A nanobody against the antitoxin VbhA domain

The nanobody covers a patch of helices and adjoining loops on an antitoxin VbhA domain-containing protein from Campylobacterales, a surface that mixes exposed hydrophobic side chains with polar and charged ones. All structures and changes in binding described here are computed from modelled interfaces, not measured.

The target: MQKYPEVYSLEKSLAILEKYKDELSAEQYEQNRSIICNHAIEGMFANEQDIIDLIKVDKGEKTSDEIINEYKKEWGVL

The starting nanobody: QVQLVEYGGGSVQAGGYLRLSCVASGSIISDLVVGWYRQAPGKERELVASILPDDVTTYADSVKGRFTISRDNAKNTVYLQMNSLKPEDTAVYYCAAVGESGYSSGYWGQGTQVTVSS

Here is the predicted structure of the unmutated complex.
């Protein structure tokens, strides 16, 4: 499994999301952007792995519960 | 330095309404991601509503159809209109915000108490 560096700003999280824009519908992109922005208010900045996981949920490759459990683990580190 | 101040909290009976204001200074509120959060005694803080710089909004399921977030850029203010209030809405409400280049926790107001009695 490839490791991705941590992210420390909202700007960087959003730049990563944009790399995947062509894989998402406009609605999926907007929803993921809102999720990323809302977490950033609390100091949680999505890295590339987090964003890949959000896209997997959009595509049905992961469940929301699997993603939530992964975020709970990451939030405990912050 | 960004400062956020909440106004408009208070006590109302169930079925009533309140409008909260979040007034920003030290930054332009239209450049920020802004959220209203609430925390009831013994519960975790939860996101209630948010508004992005391009006016995209989100709402917690528990408040959809009853609460509306909006922004008045001329007054550098974000509002939370709360209609059809329920006792379950009783909490301290916080305004919070983050800009694109934030490297730490966002900016938080001190909170305003909302109490809804039966």
């Amino acid at each position: 499994m490839q490791k991705y560096p941590e992210v420390y700003s909202l700007e960087k999280s959003l730049a990563i999301l944009e790399k995947y824009k062509d894989e998402l519908s406009a609605e999926q992109y907007e929803q993921n952007r809102s999720i990323i922005c809302n977490h950033a208010i609390e100091g949680m900045f999505a890295n590339e792995q987090d964003i890949i996981d959000l896209i997997k949920v959009d595509k049905g490759e992961k469940t929301s519960d699997e993603i939530i459990n992964e975020y709970k683990k990451e939030w405990g580190v912050l | 330095q960004v400062q956020l101040v909440e106004y408009g909290g208070g006590s109302v009976q169930a079925g009533g309404y309140l409008r909260l204001s979040c007034v920003a200074s030290g930054s332009i509120i239209s450049d920020l991601v802004v959220g209203w959060y609430r925390q009831a005694p013994g519960k975790e803080r939860e996101l209630v509503a948010s508004i992005l710089p391009d006016d995209v909004t989100t709402y917690a399921d528990s408040v959809k159809g009853r609460f509306t977030i909006s922004r008045d850029n001329a007054k550098n203010t974000v509002y939370l209109q709360m209609n059809s209030l329920k006792p379950e809405d009783t909490a301290v409400y916080y305004c919070a915000a983050v800009g694109e280049s934030g490297y730490s926790s966002g900016y938080w107001g001190q909170g305003t108490q909302v109490t809804v009695s039966s």

Numbering runs sequentially along each chain, not by an antibody scheme. At the start, binder V33 in CDR1 and V98 in CDR3 pack around target I41. Binder Y37, in the framework, hydrogen-bonds to target E42 and the backbone of N38. From CDR2, S50 hydrogen-bonds to target N38 and D54 forms a salt bridge with target R33. CDR3 also reaches the target's Y8 to E11 stretch.

Each mutant is built from and compared with the incumbent, the best design so far. Substituted residues always belong to the binder, and the residues they touch to the target.

Mutant 1 combines G35→R in CDR1 with Y103→N and S104→R in CDR3. G35 grazes I41, Y103 packs against Y8 and S9, and S104 skims G43 and F45. It ranks worse and cannot be placed reliably on the target. Two bulky arginines may crowd the interface, but their effects cannot be separated from the loss of the tyrosine.

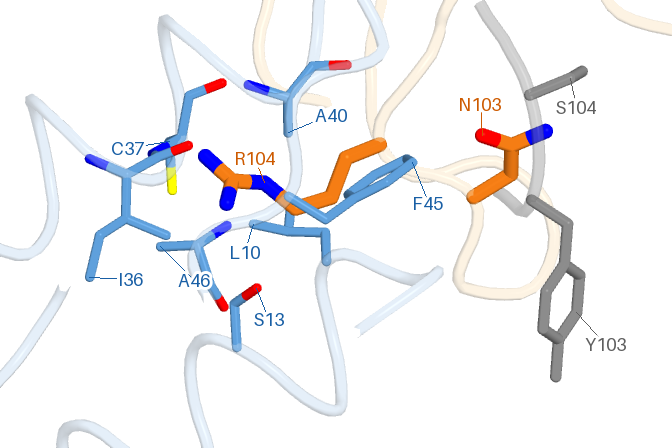
S104→R and Y103→N overlaid on the earlier pose near target L10, A40 and F45, with old side chains gray, new ones orange and target residues blue. Dashes in these pictures mark polar contacts in a single prediction; only those that persist from model to model count as bonds in the text.

Mutant 2 makes S104→R alone, replacing the serine beside G43 and F45. Predicted affinity decreases, again without a dependable pose. In this version of the loop, a long cationic side chain seems hard to accommodate.

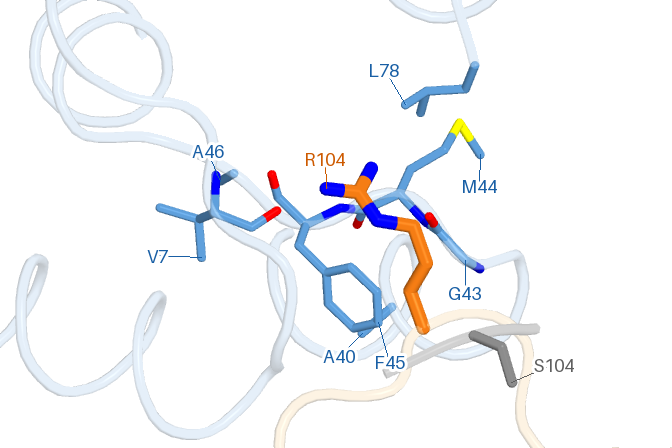
S104→R overlaid on the earlier pose near target G43, M44 and F45.

Mutant 3 puts two acids into CDR3, S101→E and Y103→E. S101 brushes S9 and E11, while Y103 rests on Y8 and S9. This pair ranks better and becomes the incumbent. E101 only grazes E11, E103 still packs on Y8, and binder E100 gains packing on L10. Added negative charge may suit the nearby target K12, though neither substitution can be credited alone.

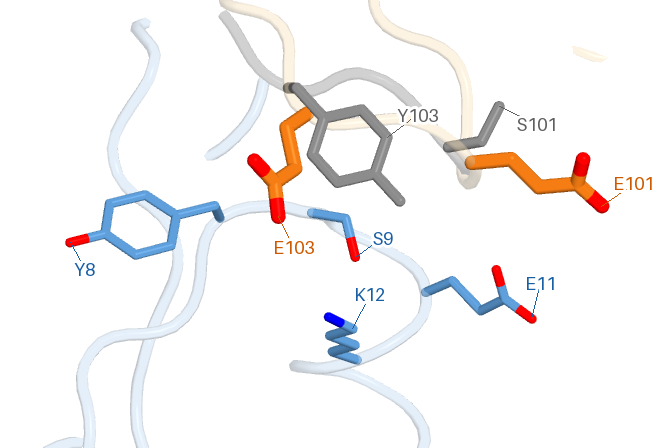
Y103→E and S101→E beside target Y8, S9, E11 and K12.

Mutant 4 carries L52→I and V56→I in CDR2, plus S104→A. L52 packs on R33 and C37, V56 on E30, and S104 now lightly touches Y8 and F45. The result ranks worse. I52 keeps the leucine's partners, but I56 only skims E30 and S34, and A104 just grazes F45. Even conservative changes in shape may loosen the fit.

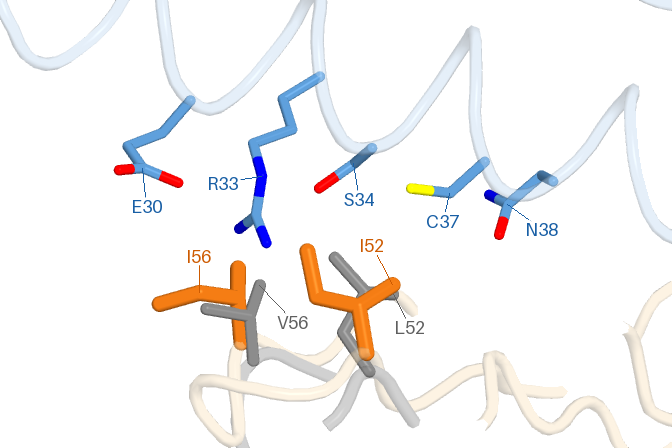
L52→I and V56→I against target E30, R33, S34 and C37.

Mutant 5 tries S104→R in the more acidic loop, where the serine brushes Y8 and F45. Predicted affinity is essentially unchanged, so the incumbent stays. The arginine makes the same faint contacts. Compared with mutant 2, this suggests that its cost depends on the neighbouring binder residues.

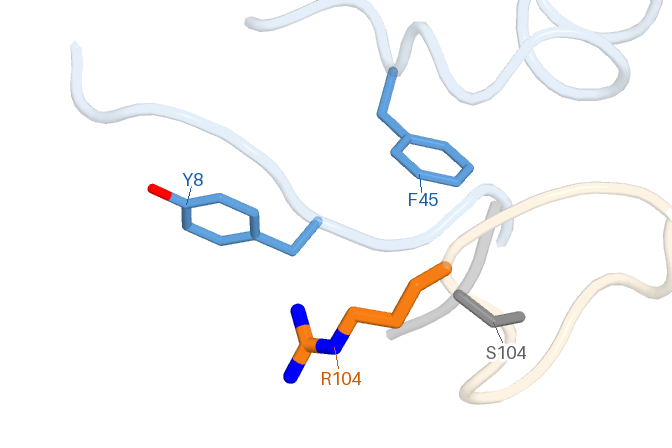
S104→R beside target Y8 and F45.

Mutant 6 makes G106→R in CDR3, where the incumbent's glycine barely reaches A40 and I41. It ranks about the same and is not kept. R106 hydrogen-bonds to the I41 backbone and packs on E42 and G43, but binder Y37 loses its bond to the N38 backbone. Gain and loss may cancel.

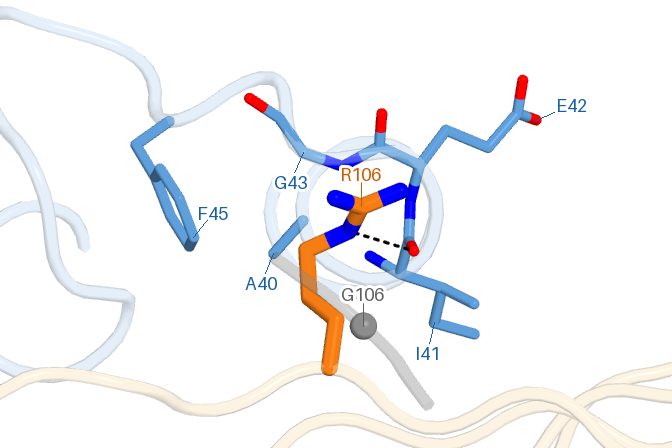
G106→R near target I41, E42 and G43.

Mutant 7 brings together L52→N, V98→M and E101→H. L52 lies on R33 and C37, V98 on A40 and I41, and E101 at the edge of E11. Predicted affinity decreases sharply, and no trustworthy pose emerges. Making one hydrophobic contact polar while lengthening another could spoil the packing along the helix, and the histidine may contribute too.

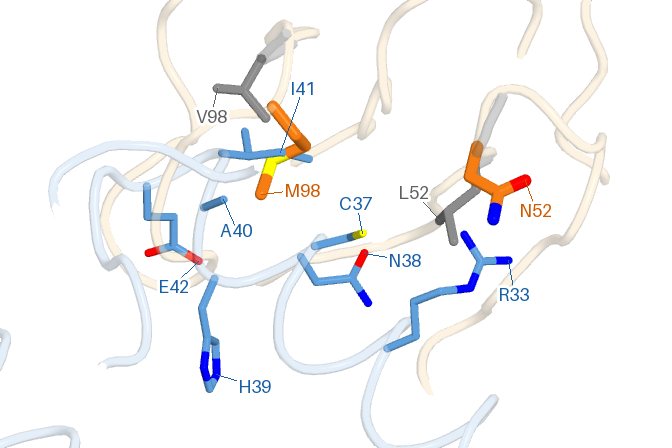
V98→M and L52→N overlaid on the earlier pose near target R33, C37, A40 and I41.

Mutant 8 pairs V33→M with the reversion E103→Y. V33 sits against C37 and I41, and E103 against Y8. It ranks far worse, with its placement uncertain. Since the starting design accommodates Y103, suspicion falls on methionine crowding the valine's site, although giving up the glutamate probably costs something as well.

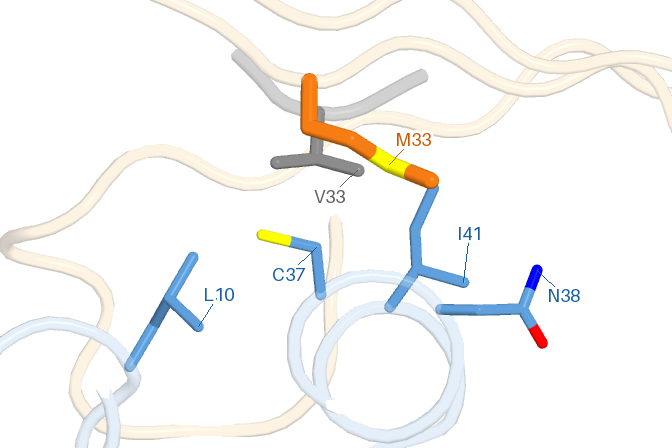
V33→M near target L10, C37, N38 and I41.

Mutant 9 changes adjacent CDR3 residues, S105→E and G106→N. S105 has no consistent partner, and G106 skims A40 and I41. Predicted affinity increases, and both substitutions are carried forward. N106 hydrogen-bonds to the I41 backbone, while E105 finds no lasting contact. A short amide suits an exposed backbone group, but an indirect effect of E105 remains possible.

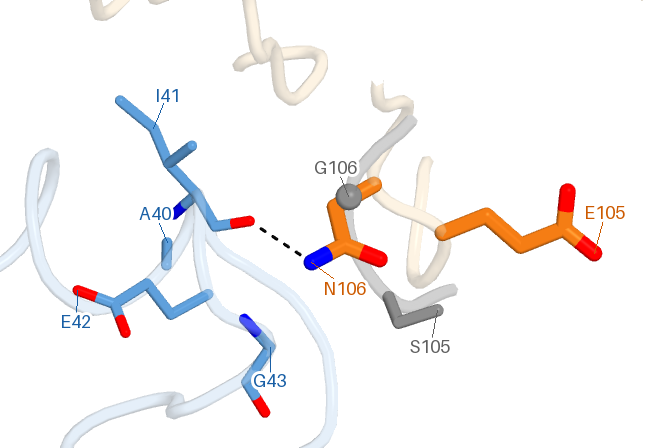
G106→N and S105→E near target A40, I41, E42 and G43.

Mutant 10 makes E100→V in CDR3. The glutamate packs on L10 and L14 and shares a backbone hydrogen bond with E11. The mutant ranks better and takes over as incumbent. Valine keeps the backbone bond and the L10 packing, though not L14. The likely benefit is removing a negative charge from beside leucines and the acidic E11.

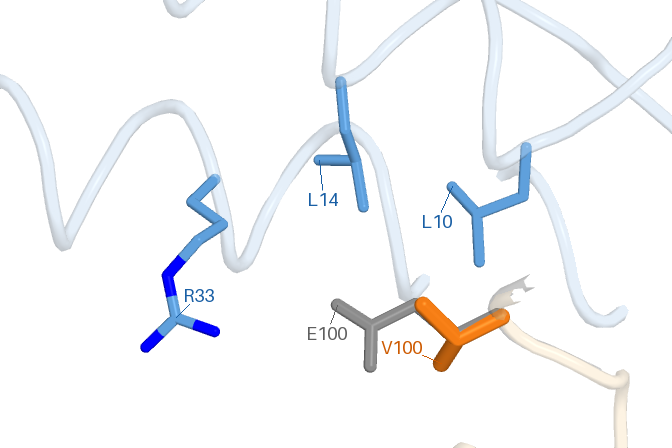
E100→V near target L10, L14 and R33.

Mutant 11 spans all three CDRs with V34→Y, P53→T and S104→R. V34 grazes I41, and P53 has no regular contact. S104 by now packs on S9 and F45 and hydrogen-bonds to the L10 backbone. Predicted affinity increases, so all three join the incumbent. Y34 and T53 add no new contact, whereas R104 packs on Y8 and bonds to it backbone to backbone. Binder V98 gains F45, V100 gains packing on E11, and G102 loses a backbone bond to E11. Binder E101 also comes close to the like-charged E11. CDR3 appears to settle differently, but no single substitution is shown to be responsible.

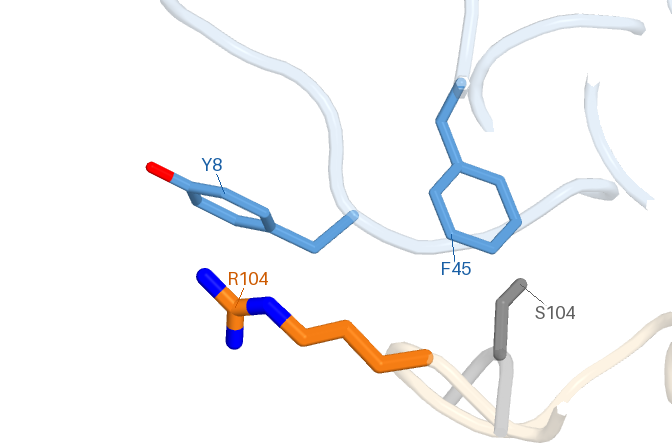
S104→R beside target Y8 and F45, with the old binder overlaid on the new pose.

Mutant 12 applies R104→S and N106→Q. R104 holds Y8, and N106 now hydrogen-bonds to the backbone of both A40 and I41. Together they rank worse. S104 returns to L10 and F45, Q106 merely packs on G43, and binder V98 loses F45. Glutamine may be too long to place its amide as asparagine does, and losing the Y8 contacts may add to the cost.

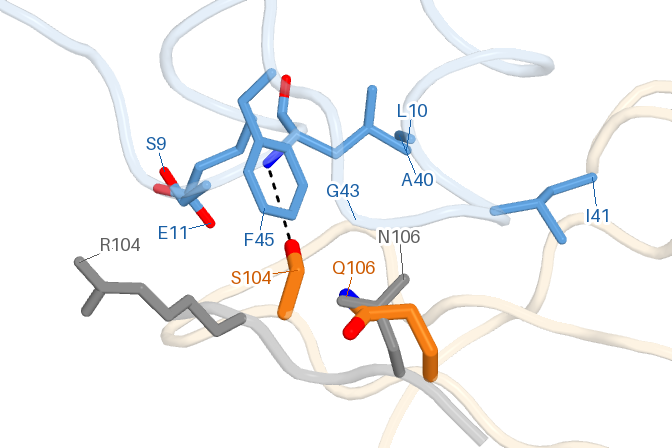
N106→Q and R104→S among target L10, A40, I41, G43 and F45.

Mutant 13 introduces L52→P and, in CDR3, G99→F. L52 packs on C37, and G99 just brushes L10. Predicted affinity decreases steeply. P52 packs on S34 and C37, while F99, for all its size, still only brushes L10. The salt bridges from binder D54 to target R33 and from binder E103 to target K12 both disappear. Adding a proline and removing a glycine restrict the backbone, which may distort both loops.

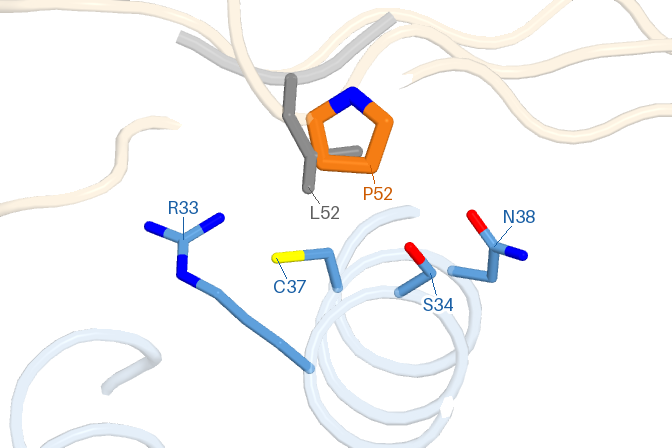
L52→P against target R33, S34, C37 and N38.

Mutant 14 combines D54→N, E105→T and N106→K. D54 pairs with R33, E105 grazes F45, and N106 bonds to the A40 and I41 backbone. It ranks far worse and yields no convincing pose. Neutralising the aspartate and replacing the amide plausibly remove polar anchors from separate parts of the site.

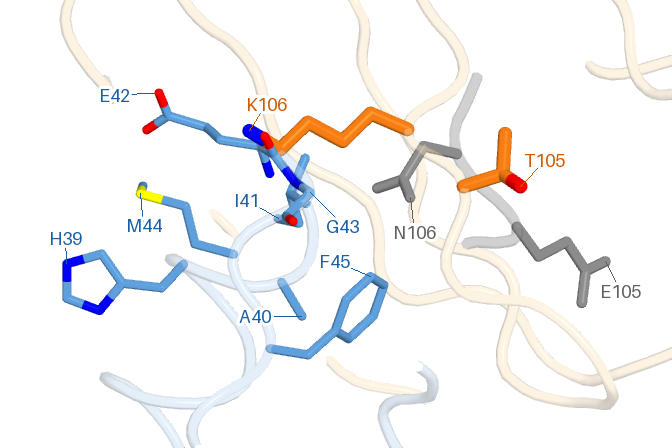
N106→K and E105→T overlaid on the earlier pose near target A40, I41 and F45.

Mutant 15 makes only E103→H, at a residue that packs on Y8 and forms a salt bridge with K12. A large decrease in predicted affinity follows. Histidine scarcely touches Y8 and S9, binder E101 loses its packing on E11, and N106 loses its bond to A40. The glutamate's charge probably helps hold the whole loop in place.

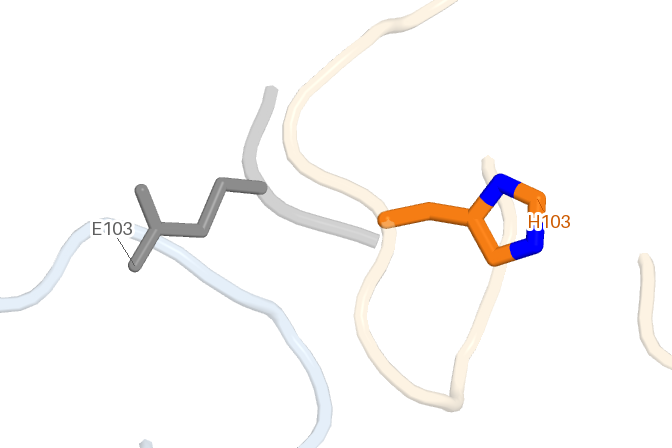
E103→H with the old binder overlaid on the new pose, and no target residue close enough to be drawn.

Mutant 16 swaps acids for hydrophobic residues with D54→L and E101→I. D54 pairs with R33, and E101 packs against E11 despite their shared charge. The mutant ranks far worse and adopts a different pose. Binder L54 lands on E27, Q28 and Q31, and I101 on a patch including I35, I36 and H39. Losing the salt bridge may release the original arrangement, and the new packing does not appear to compensate.

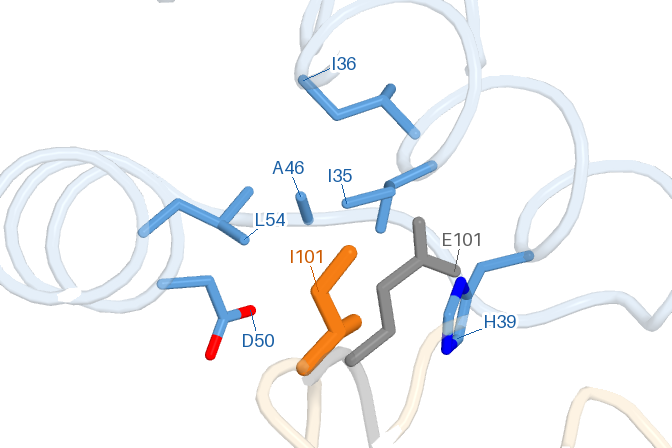
E101→I near target I35, I36, H39 and A46, with the old binder overlaid on the new pose.

Mutant 17 makes N106→S, shortening the residue bonded to the A40 and I41 backbone. Predicted affinity decreases. Serine bonds to and packs on I41 but misses A40, while binder R104 loses Y8 and V98 loses F45. Asparagine's reach to both backbone positions may steady the rest of CDR3.

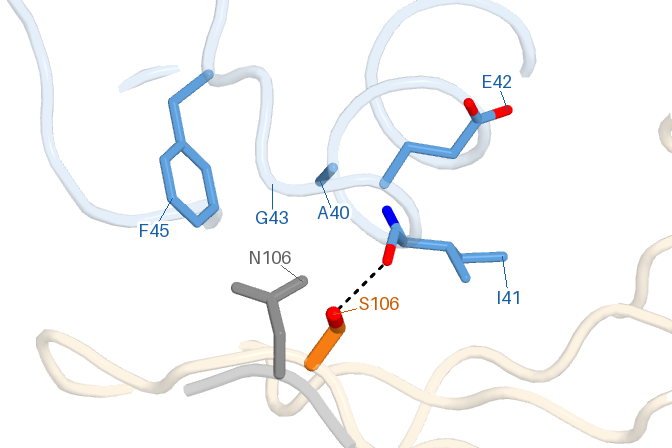
N106→S near target A40, I41 and F45.

Mutant 18 restores two starting residues, V100→E and R104→S. V100 packs on E11 and R104 on Y8, each also making a backbone hydrogen bond to its partner. It ranks far worse, with no reliable pose. This agrees with mutant 10 in disfavouring an acid at 100, although the serine may share the blame.

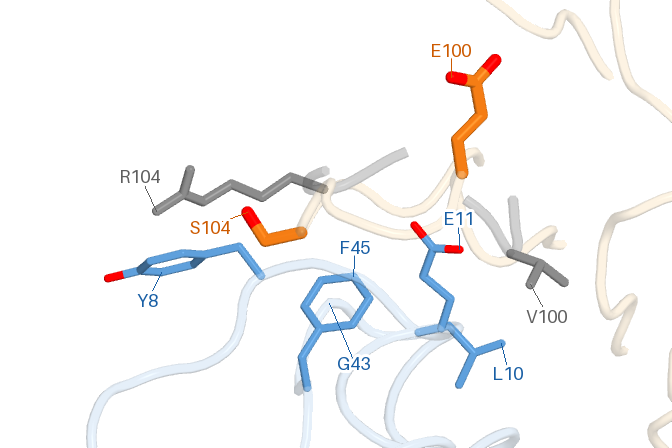
R104→S and V100→E overlaid on the earlier pose near target Y8, L10, E11 and F45.

The best design overall is mutant 11, which ranks far better than the start and has a confidently predicted interface. It carries V34→Y, P53→T, E100→V, S101→E, Y103→E, S104→R, S105→E and G106→N.

Its sequence: QVQLVEYGGGSVQAGGYLRLSCVASGSIISDLVYGWYRQAPGKERELVASILTDDVTTYADSVKGRFTISRDNAKNTVYLQMNSLKPEDTAVYYCAAVGVEGERENYWGQGTQVTVSS

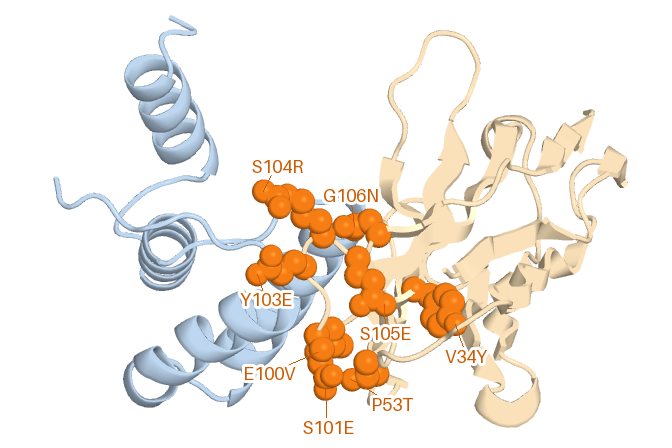
The final complex, with the target pale blue, the binder pale orange and side chains that differ from the start as orange spheres.

Against this target, the predictions favor a binder that keeps compact hydrophobic side chains, V33, L52 and V98, over target C37, A40, I41 and F45. Around them, binder Y37 hydrogen-bonds to target E42, L47 packs on target N38, and S50 and T58 hydrogen-bond to that same asparagine. Acids are favored at binder 54, facing target R33, and at 103, facing K12. Valine is favored at binder 100 beside target E11, and asparagine at 106 against the backbone of A40 and I41. The evidence is most direct for 100, 103 and 106, which were each changed alone. Binder R104 fits against target Y8, but only in the remodelled loop.

The predictions argue against an acid at binder 100, giving up the acid at 103, and shortening the side chain at 106. More tentatively, since these changes came in groups, they disfavor methionine at 33 or 98, a polar residue or proline at 52, glutamine or lysine at 106, and any loss of the charge at 54.